The starting design is a 113-residue nanobody (VHH) modelled against a bacterial L-fucose mutarotase. It lays CDR2, CDR3 and part of its framework against a largely helical, acidic patch of the enzyme, with CDR1 reaching the neighboring loops. All structures here are computer models, and the effects on binding are predicted by scoring them, not measured. Residues are numbered sequentially along each chain, not by an antibody scheme.

Target sequence: MLKGIPSLLSPELLKIMMEMGHGDELVLGDGNFPAASCAQRLIRLDGHGVPEILDAILSLFPLDTYVDAPVAVMQVADSDPTVPVIWDEYRRIIAKHQPAKIQEIERFAFYDRARKSYAIIATGETALYANIILKKGVVKE

Starting design: QVQLQESGGGLVQPGGSLRLSCAASGTILSSYSNGWYRQAPGKERELVASIYKSGRTLYAESVEGRFTISRDNVKNTLYLQMNSLKPEDTAMYYCRDRRHDSWGQGTQVTVSS

Predicted complex (target, then binder):
């Protein structure tokens, strides 16, 4: 463990986050997300929900400011009555660390983007439509 | 299966304090993230405070510095200490177990002179 680093962030995850360049993407997949089949690099944090992991990541991970929406969630299909209450937690967490817009991406387009991402974190999140994509920005200074 | 029983709401004057409790059964609150939400008449339910599995906390901007979420793992109970209450805090307050997406029935908080 290191001073100033949330203990949830494993050495493997820290290495991945440090190796990512500007514009690379990191996906946090909910419990139903096909992380193992989609990932170029897979990290497992199954004992945790997405909000806690996201809060820890964003304490160190800069979001891209060269795009309109550096954060993406999976759009709920028109026929699906689910209301993803968890997105309110994401909005609050993002606002706390670095205000940024969240875009919604259609399901199959989300899968395509996830397959191109640098890494995917498999989480123990039980909420539906809880998947989130982060686009890495730059550290200024 | 999962049962969440809120208590501690009531009528209080502006500047006053209340402590909300949520006794849980059928779930272990320390095994996951949990939180308090509120809903004022005519408004959508909003996050008030969350406590993660690790014990770290998240607060809505409007309540930060005035409210404190805590968890007693022995009693399996979630708390919300509300200080410096304002009329804008008037709402039905709900406890939520995020692991099972379960909600309590709510406790009313009314801040009025």

In CDR2, the binder's Tyr52 rests on the target's Pro51, Glu52 and Asp55, while Leu58 lies against the target's Arg92 and Ile93. In CDR3, Arg98 forms salt bridges with the target's Glu89 and Glu125. Tyr32 of CDR1 hydrogen-bonds to the target's Glu125 and Gly124 backbone, and the framework meets the target's Val85, Glu89 and Arg92. Each mutant is built on the running best and compared with it.

With R96Y, predicted binding improves. The binder's Arg96, in CDR3, only grazes the target's Val85 and Glu89, whereas Tyr96 settles against Val85. An aromatic ring probably covers this nonpolar side chain better than a charged group does. In CDR2, Tyr52 trades its hydrogen bond with the target's Asp55 for one with Glu89, and Arg56 pairs with Asp55. This mutant becomes the running best.

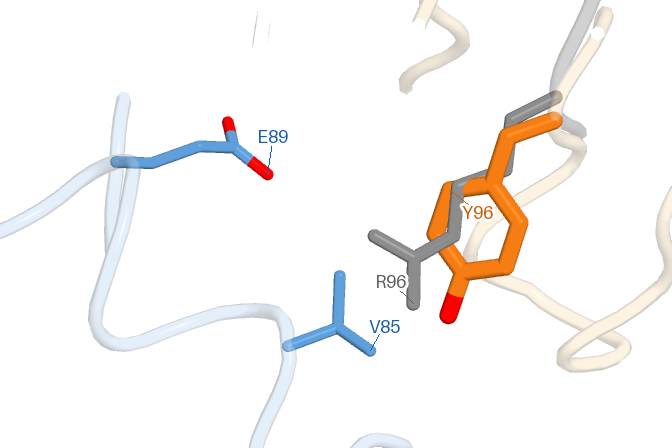
R96Y near the target's Val85 and Glu89, with the old side chain in gray, the new one in orange and target residues in blue. These views use one predicted model apiece and draw its polar contacts as dashes; the description keeps to bonds found in a majority of the models.

The modelled interface after Y32F/L58F is plausibly much less stable. Phe32 stays against the target's Gly49 and Glu125, but lacks the hydroxyl and the hydrogen bonds that Tyr32 makes to Glu125 and the backbone of Gly124 and Thr126. Phe58 keeps the target's Arg92 and Ile93 but shifts from Glu89 toward Lys96, and the binder's Tyr59 loses its backbone bond to Arg92. Either change could be responsible, and neither is kept.

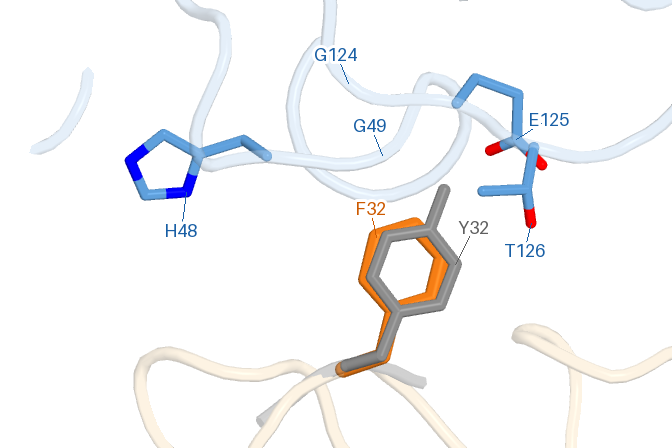
Y32F with the target's His48, Gly49, Gly124, Glu125 and Thr126.

As for R98Y, the binder is predicted to end up binding worse. Tyr98 still lies against the target's Ile86 and reaches Glu89, but offers a neutral hydrogen bond where Arg98 makes a salt bridge. The binder's Tyr52 also loses its bond to Glu89. This acidic spot seems to prefer a positive partner, and Arg98 stays.

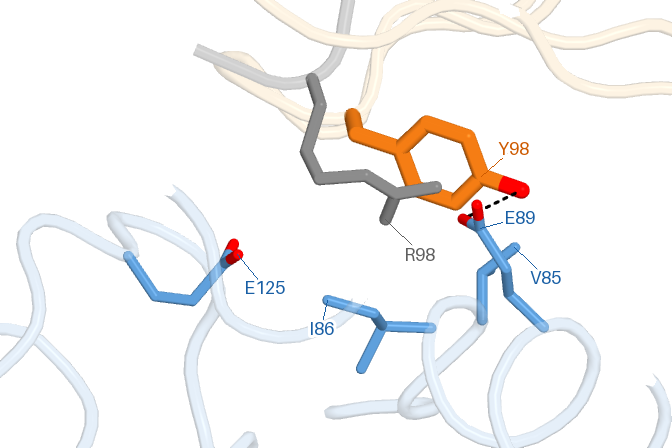
R98Y with the target's Val85, Ile86, Glu89 and Glu125.

After Y32W/L58F/Y59P, the binder is expected to show a large loss in affinity relative to the running best. Trp32 spreads over the target's His48, Gly49, Gly124 and Glu125 without the tyrosine's hydrogen bonds, and Phe58 again slides toward the target's Lys96. Pro59, which has no backbone NH and restricts the chain's shape, loses the backbone bond to the target's Arg92. The salt bridge from the binder's Glu64 to Arg92 goes too. A weakened hold on that arginine may contribute, though no change is isolated.

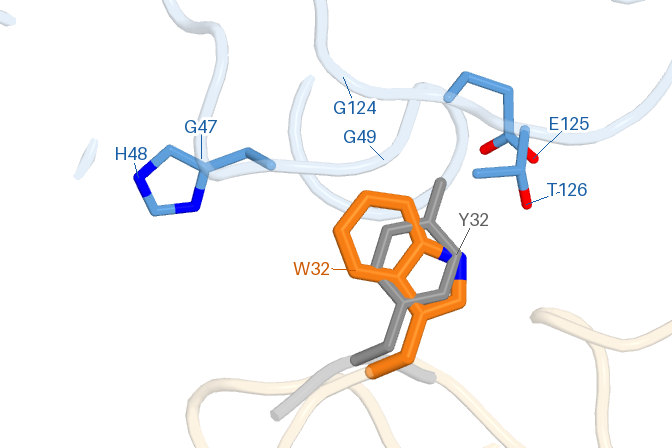
Y32W with the target's Gly47, His48, Gly49, Gly124, Glu125 and Thr126.

With Y32D/L58Q/R99H, predicted binding weakens sharply. The mutant cannot be placed reliably on the target, so its contacts are unknown. Asp32 would bring a negative charge near the target's Glu125, and Gln58 would put a polar amide where leucine covers the target's Ile93. Both are plausible liabilities, while Arg99 has only a marginal contact with the target's Thr126 to lose.

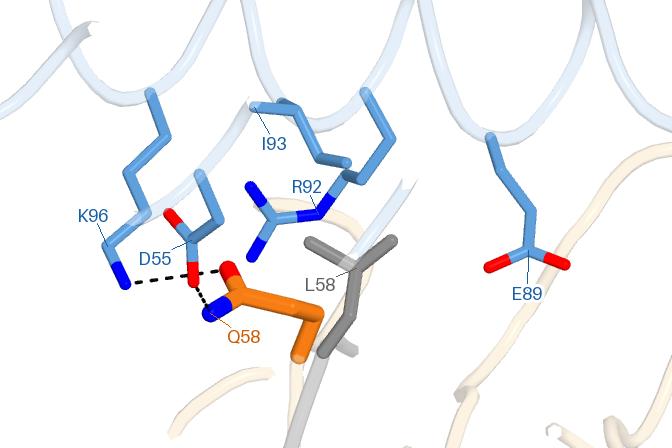
L58Q with the target's Asp55, Glu89, Arg92, Ile93 and Lys96.

The modelled interface after Y96T/R98K is plausibly less stable. Thr96 appears too short to reach the target's Val85 as the tyrosine does. Lys98 preserves the salt bridge to the target's Glu89 but gives up Ile86, and the binder's Tyr32 loses its bonds to Glu125 and Thr126. Keeping the charge is thus not enough in this pairing, and the R96Y design remains the running best.

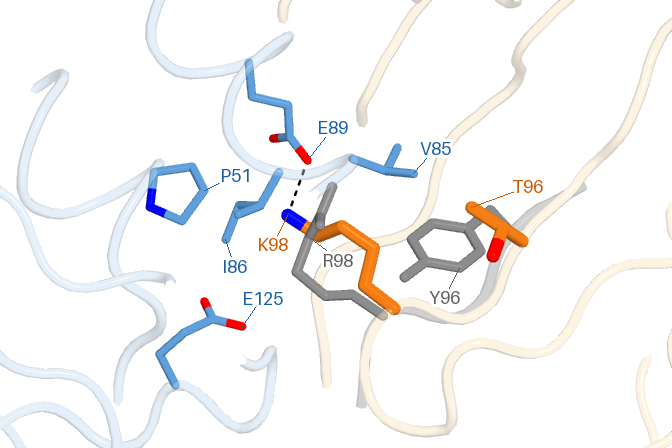
Y96T/R98K with the target's Pro51, Val85, Ile86, Glu89 and Glu125.

As for I28T/Y52W/K53R, the binder ends up with better predicted binding. Trp52 retains the tyrosine's contacts with the target's Pro51 and Glu52 and a hydrogen bond to Glu89, and its larger ring extends to Asp55 and Ile93. Arg53 only brushes the target's Gly47, whose backbone Lys53 bonds to, and position 28 has no lasting contact either way. The binder's Arg98 also regains its salt bridge to Glu125. The broader ring is the likeliest source of the gain, though it is not tested alone. All three changes carry forward.

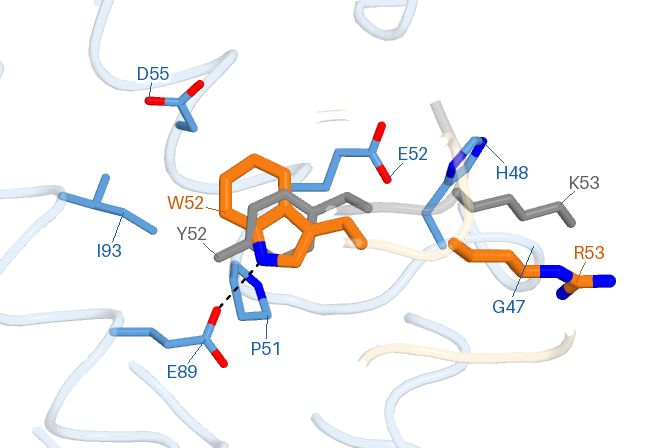
Y52W and K53R with the target's Gly47, His48, Pro51, Glu52, Asp55, Glu89 and Ile93.

After R56S/R99Q, the binder is expected to show a gain in affinity over the running best. Ser56 gives up the arginine's salt bridge to the target's Asp55 and just skims Glu52. Gln99, like Arg99, has only slight contact with the target's Thr126. The contacts do not explain the gain, but the pair is adopted as the new running best.

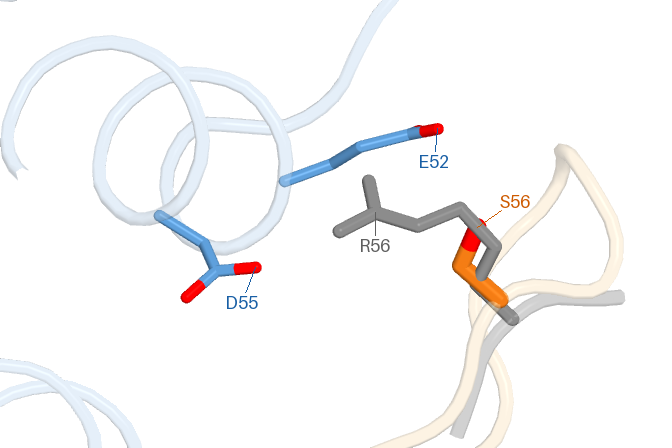
R56S with the target's Glu52 and Asp55.

With L58N, binding in the model weakens greatly. Leu58 nestles among the target's Glu89, Arg92 and Ile93, whereas Asn58 is left with a hydrogen bond to Glu89. Leucine likely suits this spot because it buries Ile93 and the carbon stems of the charged side chains, a benefit that the polar bond does not replace. Leu58 stays.

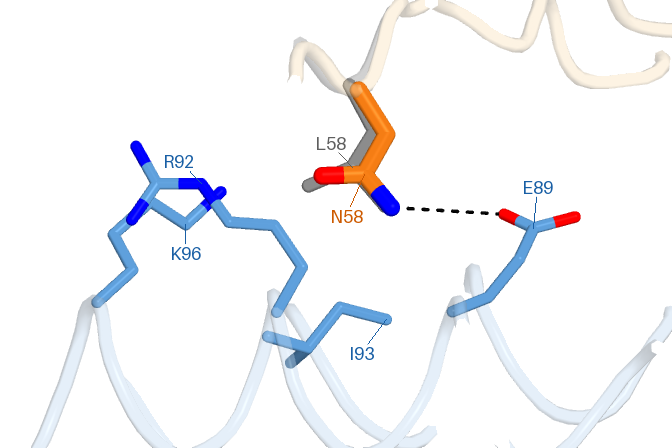
L58N with the target's Glu89, Arg92, Ile93 and Lys96.

The modelled interface after D101N is plausibly as stable as before. Aspartate and asparagine at this CDR3 position both sit at the fringe of the target's Val85, so the charge seems to matter little here. The change is not carried forward.

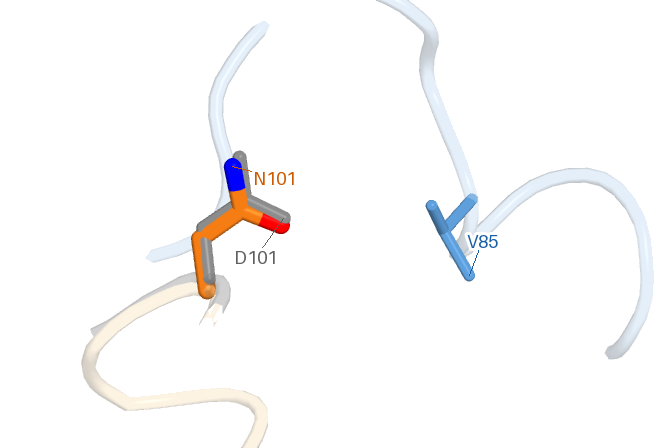
D101N beside the target's Val85.

As for R53N/L58E, the binder is predicted to bind far worse. The model finds no dependable placement for it. The changes remove Arg53, which in the running best bonds to the backbone of the target's Gly47, and swap Leu58 for a carboxylate close to the target's Glu89. Lost nonpolar contact and charge repulsion at position 58 would fit the L58N result, but R53N may contribute too.

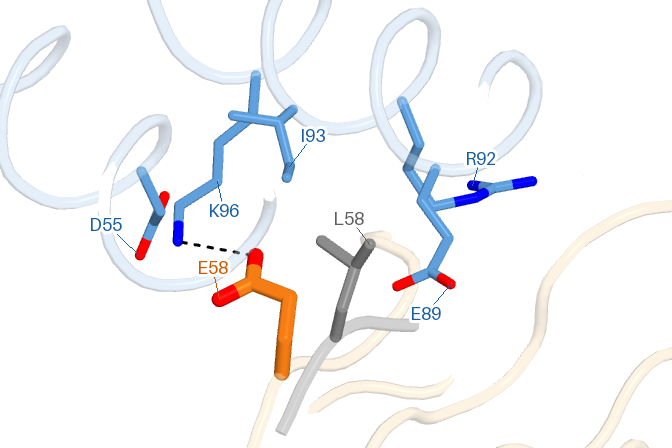
L58E with the target's Asp55, Glu89, Arg92, Ile93 and Lys96.

After S50Y, the computed affinity falls far below that of the running best. Ser50, in CDR2, hardly reaches the target's Glu89, while Tyr50 presses against it. The added contact does not itself explain the loss. One possibility is that the ring crowds a glutamate already engaged by the binder's Trp52, Leu58 and Arg98. Serine is retained.

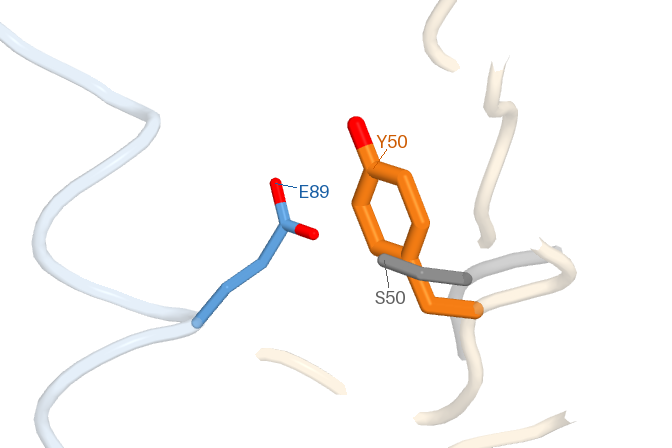
S50Y beside the target's Glu89.

With Y32H, predicted binding holds steady. In the running best, Tyr32 has lost its earlier hydrogen bonds and merely skirts the target's Thr126, and His32 makes no persistent contact. The position probably tolerates the change because the interface now depends little on it. The running best keeps its tyrosine.

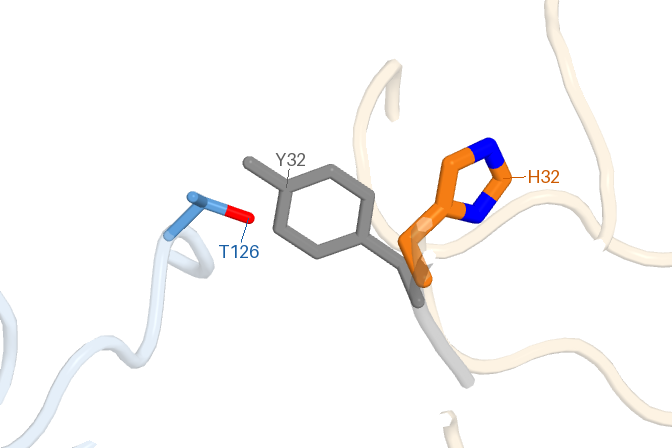
Y32H beside the target's Thr126.

The modelled interface after R53E/L58F/R98F is plausibly far less stable. The binder's position on the target becomes uncertain, so only the old contacts offer clues. Phe98 cannot form the arginine's salt bridge with the target's Glu89, Glu53 replaces the arginine bonded to the target's Gly47, and Phe58 alters the fit against Arg92 and Ile93. The shift toward negative charge probably suits this acidic surface poorly, but the effects cannot be separated.

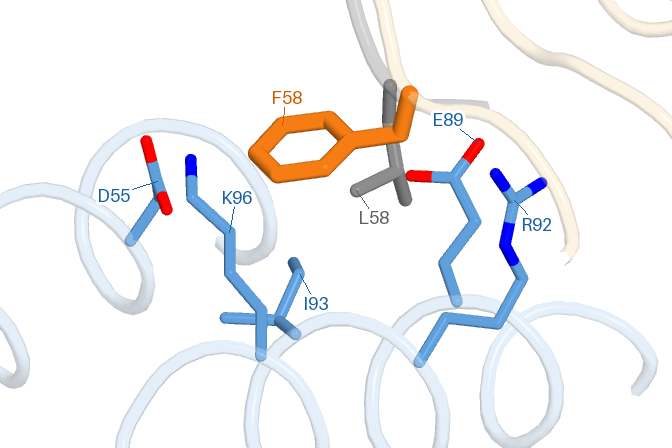
L58F with the target's Asp55, Glu89, Arg92, Ile93 and Lys96.

As for S31L/W52Y/H100Y, the binder ends up binding worse in the prediction. Positions 31 and 100 make no consistent contact before or after. Tyr52 keeps the hydrogen bond to the target's Glu89 but no longer covers Asp55 and Ile93, and the mutant falls behind despite a new bond from the binder's Ser56 to the target's Glu52. This supports, without isolating, the value of the larger ring. None of the changes is kept.

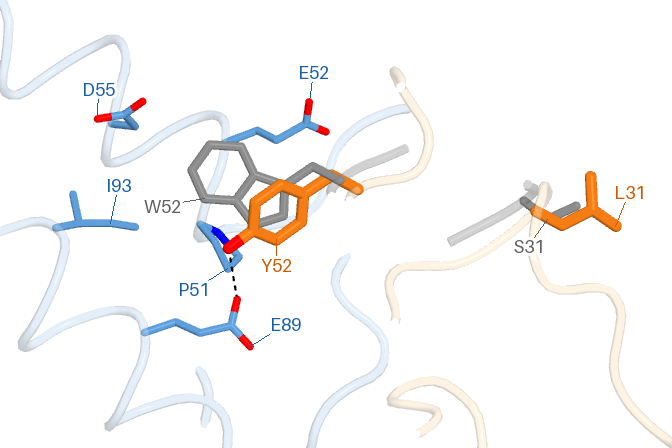
W52Y and S31L with the target's Pro51, Glu52, Asp55, Glu89 and Ile93.

After W52K, the binder is expected to show a steep loss in affinity relative to the running best. No convincing bound arrangement emerges. Lysine might seem a match for the target's Glu52, Asp55 and Glu89, but a thin, flexible chain probably cannot stand in for a ring that spans Pro51 to Ile93. Trp52 stays.

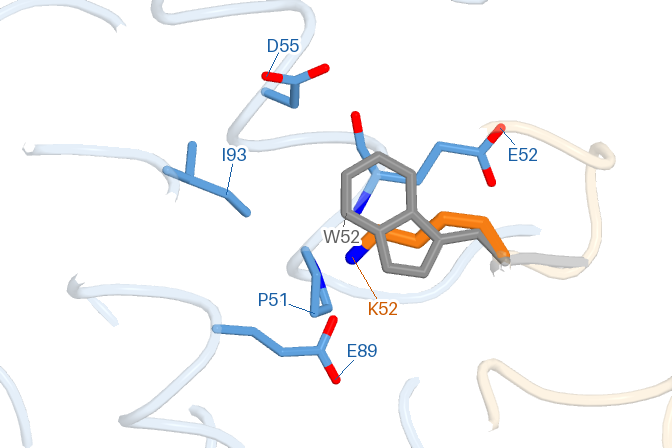
W52K, laid onto the earlier design's pose, with the target's Pro51, Glu52, Asp55, Glu89 and Ile93.

The best design overall is the R56S/R99Q mutant, which differs from the start by I28T/Y52W/K53R/R56S/R96Y/R99Q. Its interface is modelled with confidence, and it is predicted to bind far better than the starting design.

Final design: QVQLQESGGGLVQPGGSLRLSCAASGTTLSSYSNGWYRQAPGKERELVASIWRSGSTLYAESVEGRFTISRDNVKNTLYLQMNSLKPEDTAMYYCYDRQHDSWGQGTQVTVSS

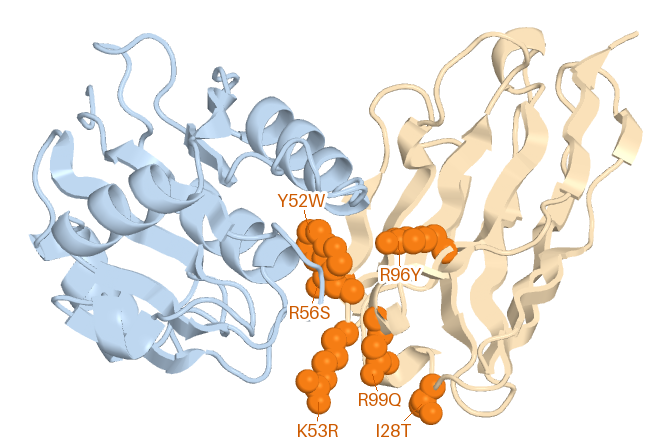
The whole final complex, with the target in pale blue, the binder in pale orange and the side chains that differ from the start as orange spheres.

For this target, the predictions favor a binder that covers the nonpolar spots among the charges and pairs with Glu89. That means a broad aromatic at binder position 52, preferably tryptophan, over the target's Pro51 and Ile93; leucine at 58 against Arg92 and Ile93; tyrosine at 96 on Val85; and arginine at 98, bridging to Glu89 while lying along Ile86. Support comes from the binder's Tyr37 and Trp103 on Val85, Arg45 and Leu47 at Asp88, the Tyr59 backbone and Glu64 on Arg92, Arg53 on the Gly47 backbone, and Ser54 on the target's Glu52. Binder positions 32 and 101 tolerate the mild changes tried in the final design, and position 56 does not need its salt bridge.

The predictions argue against a bulky ring at 50, lysine at 52, polar side chains at 58 and loss of the positive charge at 98. Phenylalanine at 58 is also suspect, although it appears only alongside other changes.